The target is MSMEG_5073, a bacterial O-methyltransferase, and the sequence here may be just one domain of it. The binding site consists of a β-strand and the helices beside it. The binder is a 122-residue nanobody.

Target: MQHAWQEVDEYLERCLACQDDNLTQTLALNAERGLPAFDVSPLQGQFLTLMAQISGARRVLEIGTLGGFSTQYLARALPEDGRVVTLEKEPANAAVAQENLQRAGLLDRVSIVVGAAAQTLPTLQSQPPFDLTFIDADKQNSLLYLQWAIKLSRTAA

Starting nanobody: QVQLVESGGGSVQPGESLRLSCQASGRVSSAMGFAWYRQAPGKQRELVARITSDGEPYYGDSAWGRFTISRDNTRNTVYLQMTSLNVEDTAVYYCNGEYSPNPRGLIIYLYWGRGTQVTVSS

Folding the sequences together gives this model.
Amino acid sequence: MQHAWQEVDEYLERCLACQDDNLTQTLALNAERGLPAFDVSPLQGQFLTLMAQISGARRVLEIGTLGGFSTQYLARALPEDGRVVTLEKEPANAAVAQENLQRAGLLDRVSIVVGAAAQTLPTLQSQPPFDLTFIDADKQNSLLYLQWAIKLSRTAA
Amino acid sequence: QVQLVESGGGSVQPGESLRLSCQASGRVSSAMGFAWYRQAPGKQRELVARITSDGEPYYGDSAWGRFTISRDNTRNTVYLQMTSLNVEDTAVYYCNGEYSPNPRGLIIYLYWGRGTQVTVSS
């Protein structure tokens, strides 16, 4: 079996510009602050960017912020007036994500709502519907998250 | 740290009115927004009304035209005046506070009360 496929994958990640200095520093800060390494890969992050762009998304819901790595991929895909609303249970993770998003210049494009998703999701009902939802949180509550994602989504989404 | 305590719940007959109060205490900011939510048995918690720090109200579909939200910033109290109540309004009503220390709303903290029961039955 050719290990050259491994080298091709690494080359594609570089060529597709899946990661930049801000994203690299995000992973470094997350590790320094003790956040678990549950972040998506750079290729998966670029896929999120592409899906948001193809769908013409303006409002994105993310369930599970962690240190804001995937959040940056989603936010940079949006038009100037777009918004990512991201839900994070742990205040310490939200603080790390704030640092990362500030460094990336994305403060105007993201809102982090702190609390357990069962308590934060209902508060989103007064906002315009979401065009795209990314669920990256515990599997135990996946049905609840899906039910809310459907309720909060634009009808033709 | 903000604490929210609801009061004014009870049992009423259809067509009657109730006024709910929510007392906020602790480190209450003038920039906080407040809201009323409700949850009937077996249903998801739904927005009833919210009010911005500037006093601008917003009403959910179930409340539109029948309920009025208001706030008294000198007493840190939020009110929900409910009129023309019907059986579908039976639920636990929760006060919610929303605060962001960042002016652009980057991080949003939520505070919940323990709820007050409203029962509408003939």

Numbering is sequential along each chain, with no antibody scheme applied. Every structure and binding effect here, however plausible, is computed rather than measured.

At the start, the nanobody's CDR3 lies along the target strand, with L106 and I108 forming backbone hydrogen bonds to target I112 and V114. Nanobody framework residues Y37, Q44, R45, L47 and W112 meet a neighboring surface that includes target Q119, P122, T123, Q125, S126 and W148. Each round makes substitutions in the baseline, the best nanobody so far.

## Round 1

Is the L106T variant predicted to bind more strongly than the baseline? No, about equally, so it is not kept. In CDR3, the leucine rests against target Q98, L107 and V110. The smaller threonine reaches only L107 of these but retains the backbone bond to target I112, suggesting that this bond matters more than side-chain bulk.

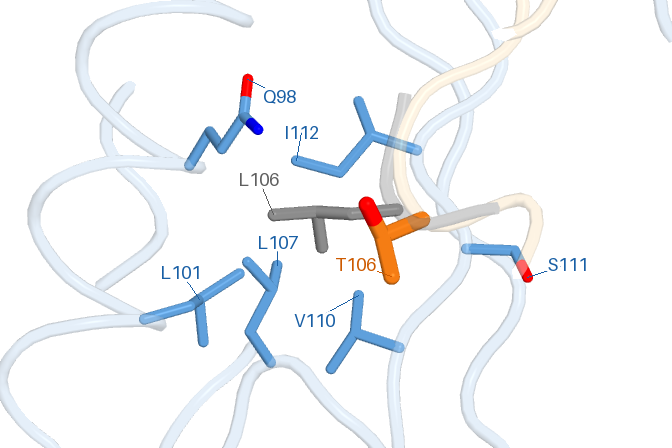
L106T beside target Q98, L107, V110 and I112, with the old side chain gray, the new one orange and target residues blue. In every panel, a dashed line is a polar contact in that particular model; the text follows the consensus of the predictions, so the two can differ.

## Round 2

Does R50V/Y58W/N96E/R104F improve binding? No, it is a large predicted regression. In the baseline's CDR2, R50 hydrogen-bonds to target S126 and Y58 leans on it. In CDR3, N96 grazes target T123 and R104 forms a salt bridge with target D108. Valine and phenylalanine cannot replace the arginines' polar bonds, but the variant has no reliable pose, and no single substitution can be blamed.

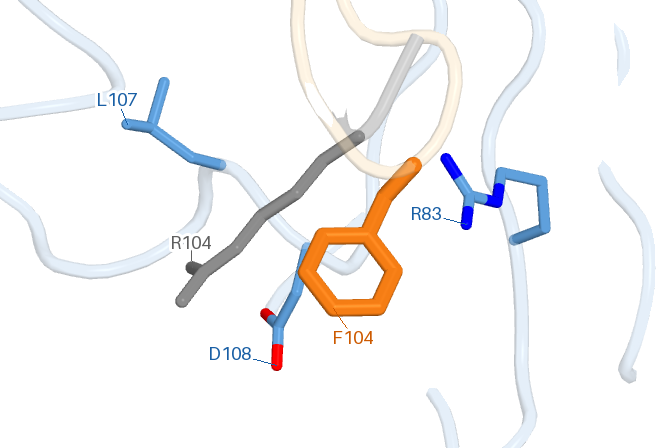
R104F near target R83, L107 and D108.

## Round 3

Should we worry that R50N/G105T/I107S/I108T might wreck binding? Yes, binding is predicted to worsen sharply, with no dependable placement on the target. Nanobody I107 normally contacts target Q98 and I112, while I108 covers target V113. Small polar replacements may leave these surfaces poorly covered, although changing R50 and G105, whose backbone bonds to target S111, could also contribute.

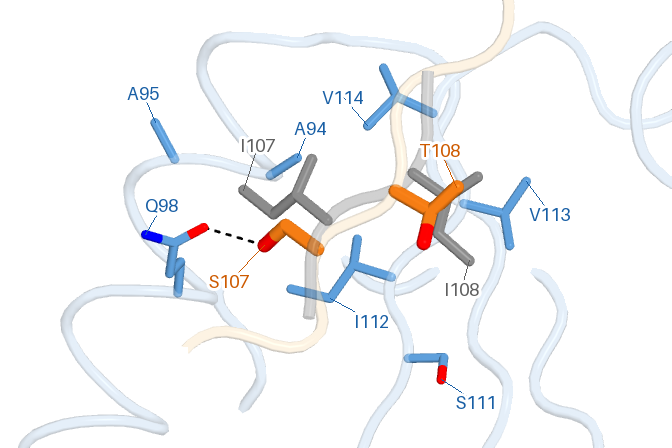
I107S and I108T near target Q98, I112, V113 and V114.

## Round 4

Is Y58F/G105S/Y109W/L110A a stronger binder in the model? No, far weaker, and its position is uncertain. In the baseline's CDR3, Y109 lies against target V114, and L110 sits among target V113, T120 and T123. Alanine probably leaves that space underfilled, but its effect cannot be separated from the other three.

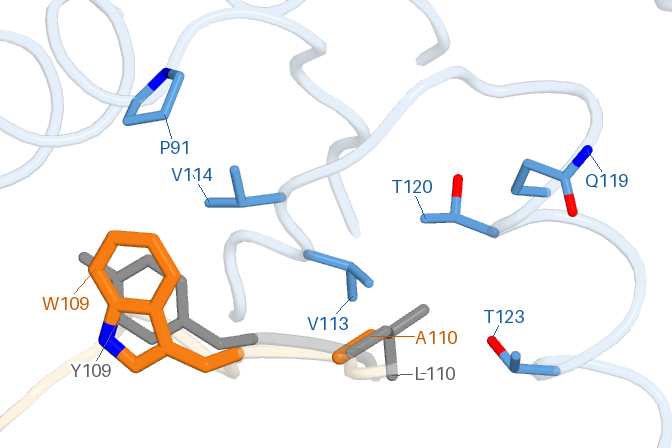
L110A and Y109W near target V113, V114, T120 and T123.

## Round 5

Does I108F represent an improvement? No, predicted binding declines. The phenylalanine preserves the backbone bonds to target I112 and V114 and the contact with V113, and also reaches target S111. However, nanobody G105 loses its backbone hydrogen bond to S111, so the ring may gain its contact at a neighbor's expense.

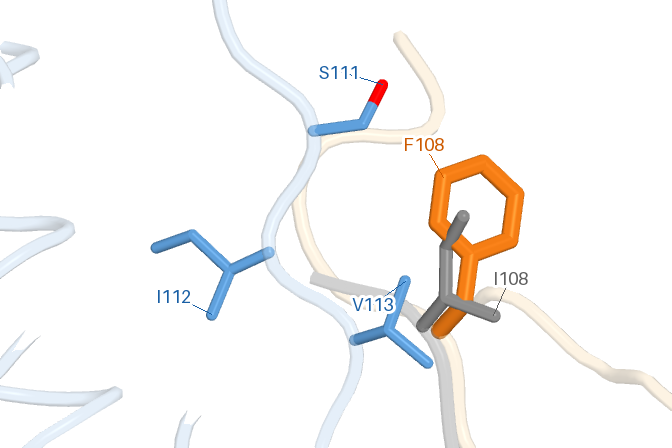
I108F beside target S111, I112 and V113.

## Round 6

Is there reason to fear L106N? No, it seems to leave predicted binding alone, and the baseline stands. Asparagine gives up leucine's packing, but its amide hydrogen-bonds to the backbone of target L107 and V110, and the bond to target I112 survives. The polar contacts appear to compensate for the hydrophobic ones.

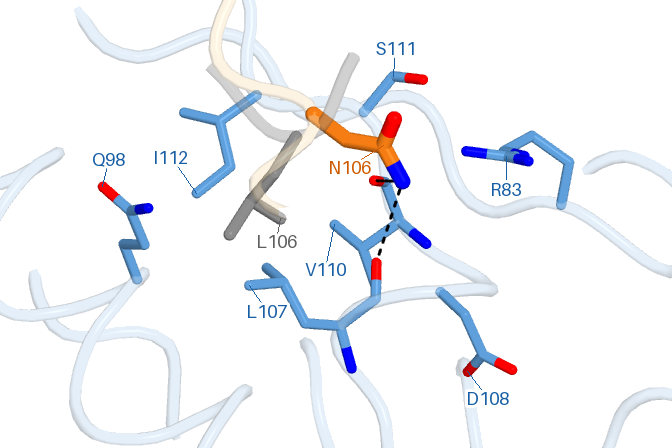
L106N beside target Q98, L107, V110 and I112.

## Round 7

Is R50D/N96R/I108A/L110F expected to bind more tightly? No, much more weakly, and no convincing complex emerges. It reverses a charge beside target S126, adds one near T123, shrinks the side chain over V113 and puts a ring against T120. Any of these could disturb the fit.

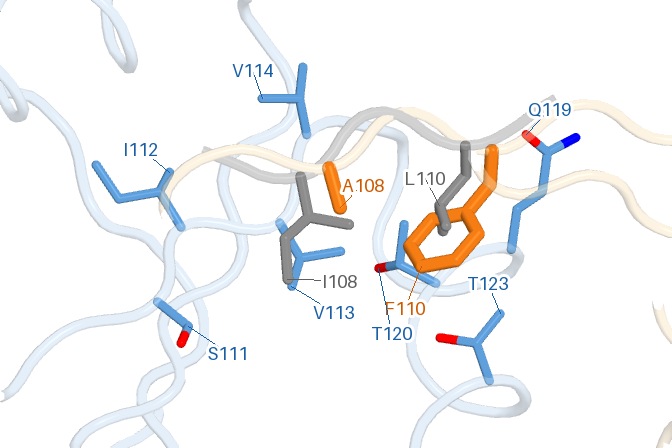
L110F and I108A near target V113, T120 and T123.

## Round 8

Does L110M improve on the baseline? No, the prediction is a regression. Methionine touches the same target residues as leucine, V113, T120 and T123, but the bond from nanobody G105 to target S111 disappears. Perhaps the longer, more flexible side chain seats CDR3 less well.

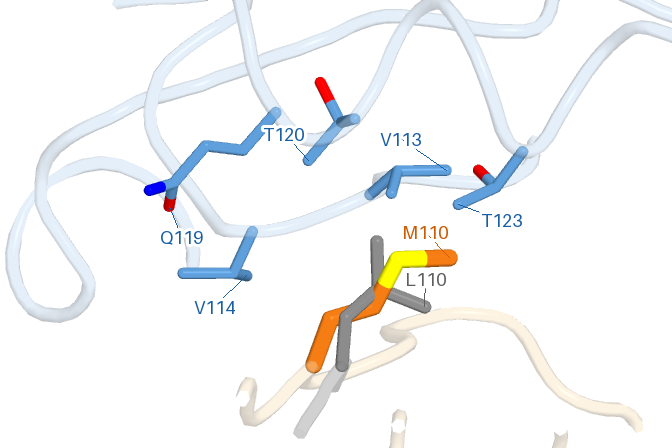
L110M beside target V113, T120 and T123.

## Round 9

Might Y58S/G105L/L106A/Y109K damage binding? Yes, severely, according to the prediction, which yields no trustworthy pose. The tyrosines that rest on target S126 and V114 both go, and CDR3 gains bulk beside target S111 while losing it beside target L107. The combined loss of packing is a possible cause.

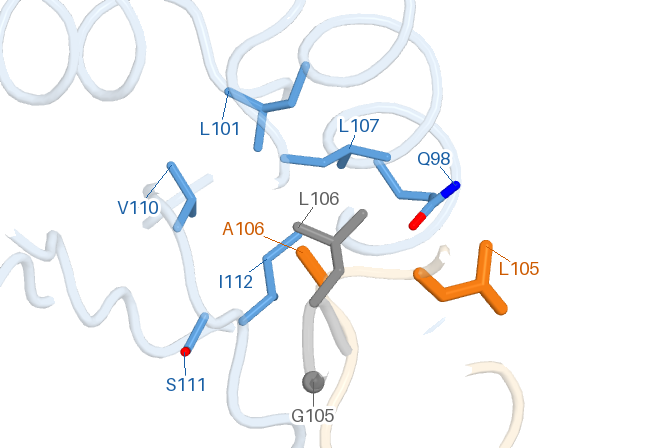
L106A and G105L near target Q98, L107, V110 and S111.

## Round 10

Is L110I predicted to be a stronger binder? Yes, stronger, and it becomes the baseline. Isoleucine keeps the contacts with target V113, T120 and T123, while nanobody W112 gains a hydrogen bond to the backbone of target Q119. Since leucine, methionine and isoleucine all touch the same residues, shape is the likely difference. Isoleucine branches close to the backbone, which suits an extended strand and may help position W112.

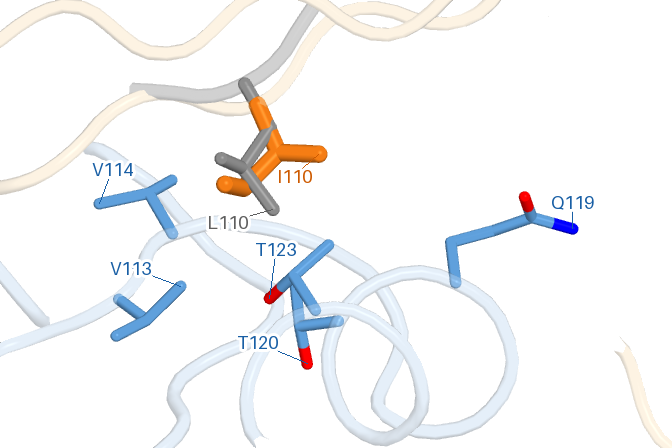
L110I beside target V113, Q119, T120 and T123.

## Round 11

Does G33A/Y58W/Y99V/L106N bring an improvement? Yes, predicted binding improves, and all four substitutions are carried forward. Nanobody N106 touches target L107 and hydrogen-bonds to its backbone, still pairing with target I112. Positions 33 in CDR1, 58 in CDR2 and 99 in CDR3 make no lasting target contact before or after. L106N alone was neutral in an earlier baseline, so the contacts do not explain the gain.

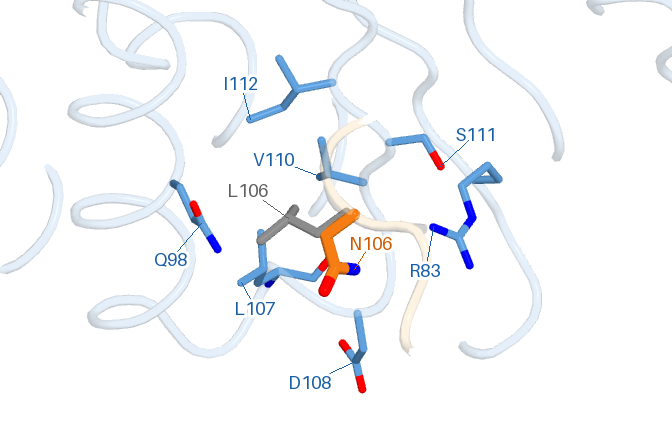
L106N near target Q98, L107, V110 and I112.

## Round 12

Should R50Q/I107Y/I108W/I110Q worry us? Yes, modelled binding falls steeply and the pose is unresolved. Nanobody R50 now only skims target S126, so suspicion falls on the three CDR3 isoleucines. Two large rings may crowd the target strand, and glutamine is a polar occupant for the space by target V113 and T120.

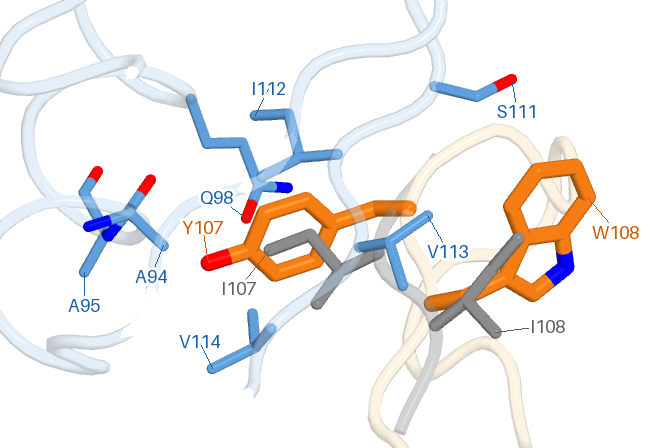
I107Y and I108W near target Q98, I112, V113 and V114.

## Round 13

Is I108F stronger than the current baseline? No, it is predicted to be equivalent and is not adopted. The side chain trades target V113 for S111 while the backbone bonds hold. Nanobody G105 is by now only faintly in touch with S111, which may explain why the penalty of round 5 does not recur.

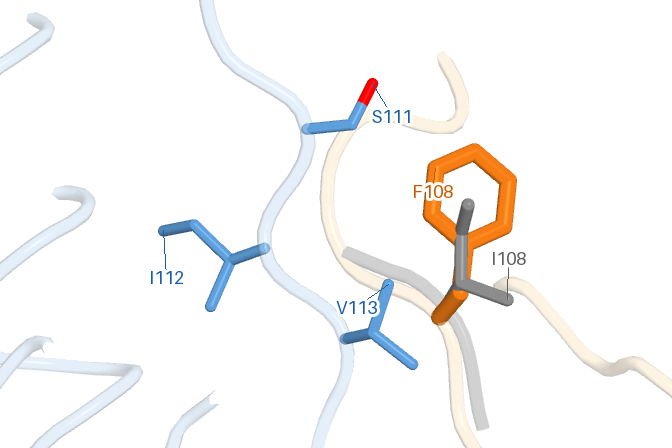
I108F next to target S111, I112 and V113.

## Round 14

Does A31I/M32I/W58Y/G105S improve binding? Yes, it is a predicted improvement and becomes the baseline. Serine supplies a hydroxyl that glycine lacks, and nanobody S105 hydrogen-bonds to target Q98. The restored Y58 rests on target S126. Nanobody I107 gains target A94, although I108 loses target V113. The two CDR1 substitutions make no steady contact. The new bond and packing plausibly help, but the credit belongs to the group.

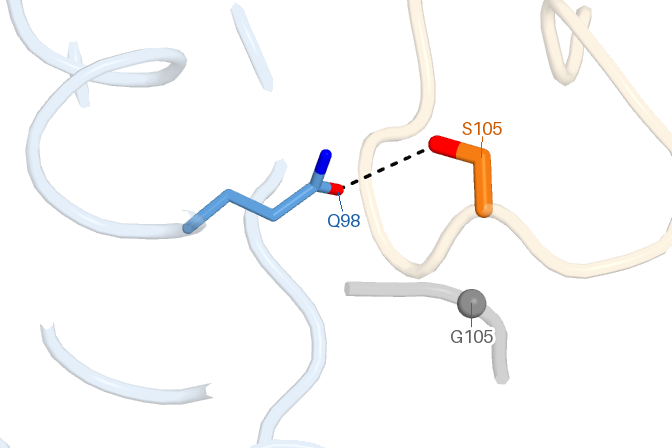
G105S beside target Q98, with the old binder laid onto the new pose.

## Round 15

Could R50S/S105G/I108K/Y109F harm binding? Yes, it is predicted to weaken. Returning to glycine removes the bond to target Q98, and nanobody N106 loses its bond to the backbone of target V110. Nanobody K108 keeps the strand pairing, F109 still covers target V114, and position 50 remains marginal. The two lost hydrogen bonds are the most visible explanation.

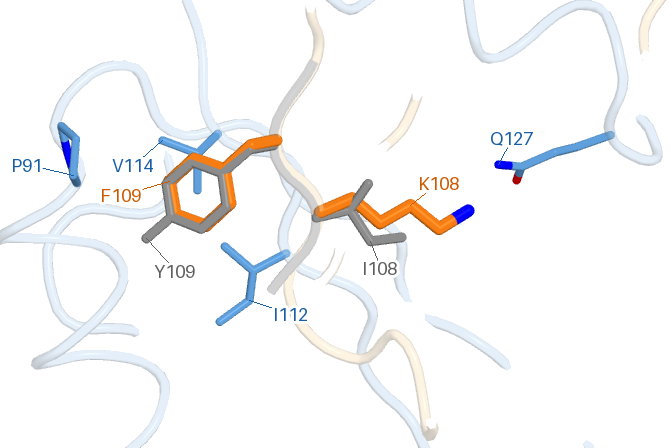
I108K and Y109F near target P91, I112 and V114.

## Round 16

Is R50Y/N96A/S105P/I110L a stronger binder by prediction? No, far weaker, and the nanobody shifts. Proline cannot keep the bond to target Q98. Nanobody L110 forms a backbone bond with target V114 instead of packing against V113, T120 and T123. Nanobody Y50 reaches target T123, A96 makes no steady contact, Y37 moves from target P122 and T123 to Q119, and Q44 leaves target W148. The new contacts apparently do not repay the losses.

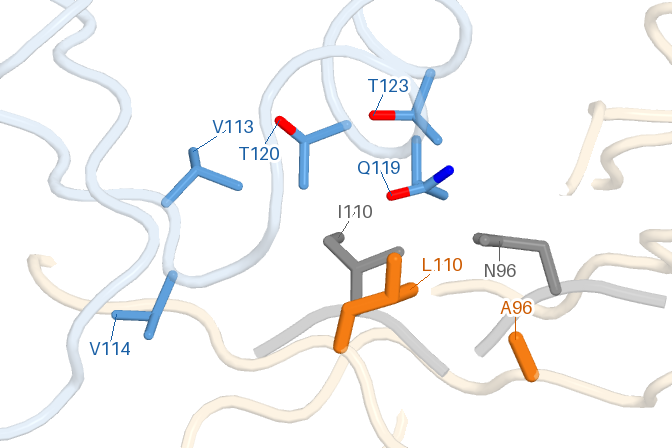
I110L and N96A near target V113, V114, T120 and T123.

## Round 17

Does N96L/N106E/I107N/Y109D represent an improvement? No, a large predicted regression, without a credible pose. Glutamate cannot donate the hydrogen bonds that asparagine offers to the backbone of target L107 and V110. Polar residues also replace the side chains covering target A94, I112 and V114. These mismatches are plausible causes, though none is isolated.

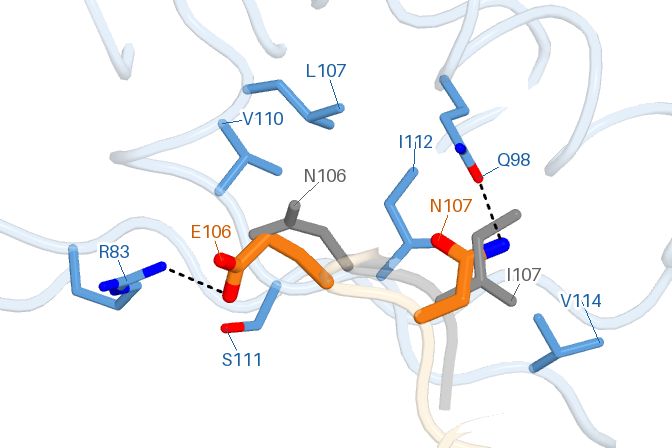
N106E and I107N near target Q98, L107, V110 and I112.

## Round 18

Is I108F a risk to binding in this baseline? No, predicted binding is essentially unchanged, and isoleucine stays. The ring adds contact with target S111 and preserves the bonds to target I112 and V114. Here the position seems to contribute mainly through its backbone.

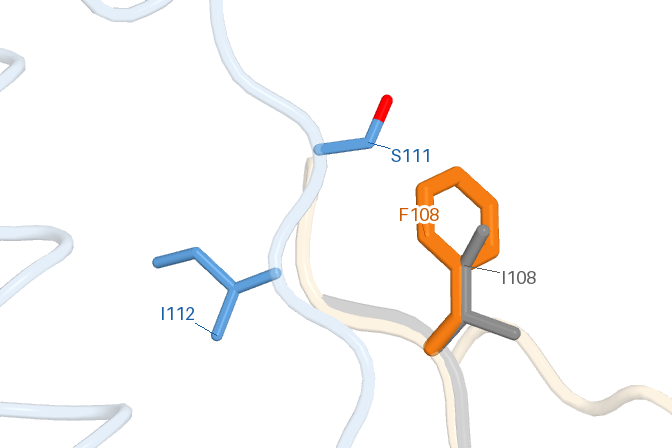
I108F beside target S111 and I112.

## What the predictions favor

The best design comes from round 14 and carries A31I/M32I/G33A/Y99V/G105S/L106N/L110I. It is predicted to bind far better than the starting nanobody, with a confidently modelled interface.

Final nanobody: QVQLVESGGGSVQPGESLRLSCQASGRVSSIIAFAWYRQAPGKQRELVARITSDGEPYYGDSAWGRFTISRDNTRNTVYLQMTSLNVEDTAVYYCNGEVSPNPRSNIIYIYWGRGTQVTVSS

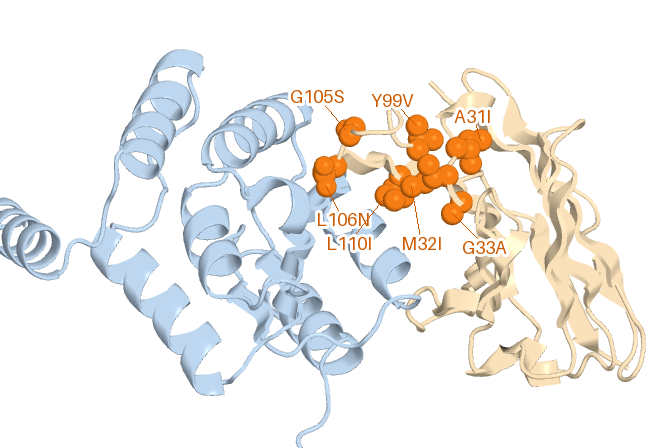
The final complex, with the target pale blue, the binder pale orange and side chains that differ from the start as orange spheres.

The predictions favor a CDR3 that pairs with the target strand, bonding to target I112 and V114 through the backbone of nanobody positions 106 and 108. The clearest side-chain preference is at 110, where isoleucine outperforms leucine, and leucine outperforms methionine, against target V113, T120 and T123. Position 106 accepts leucine, threonine or asparagine, while phenylalanine at 108 offers no advantage over isoleucine.

With less direct evidence, they favor a small hydrogen-bonding residue at nanobody position 105 for target Q98, a hydrophobic one at 107 for target A94 and I112, and aromatic ones at 109 and 58 for target V114 and S126. Framework residues Y37, Q44, R45, L47 and W112 complete the interface around target Q119 to S126 and W148. The changes to avoid are those that break CDR3's hydrogen bonds, displace the framework, or put small, polar or charged residues in place of several packing side chains at once.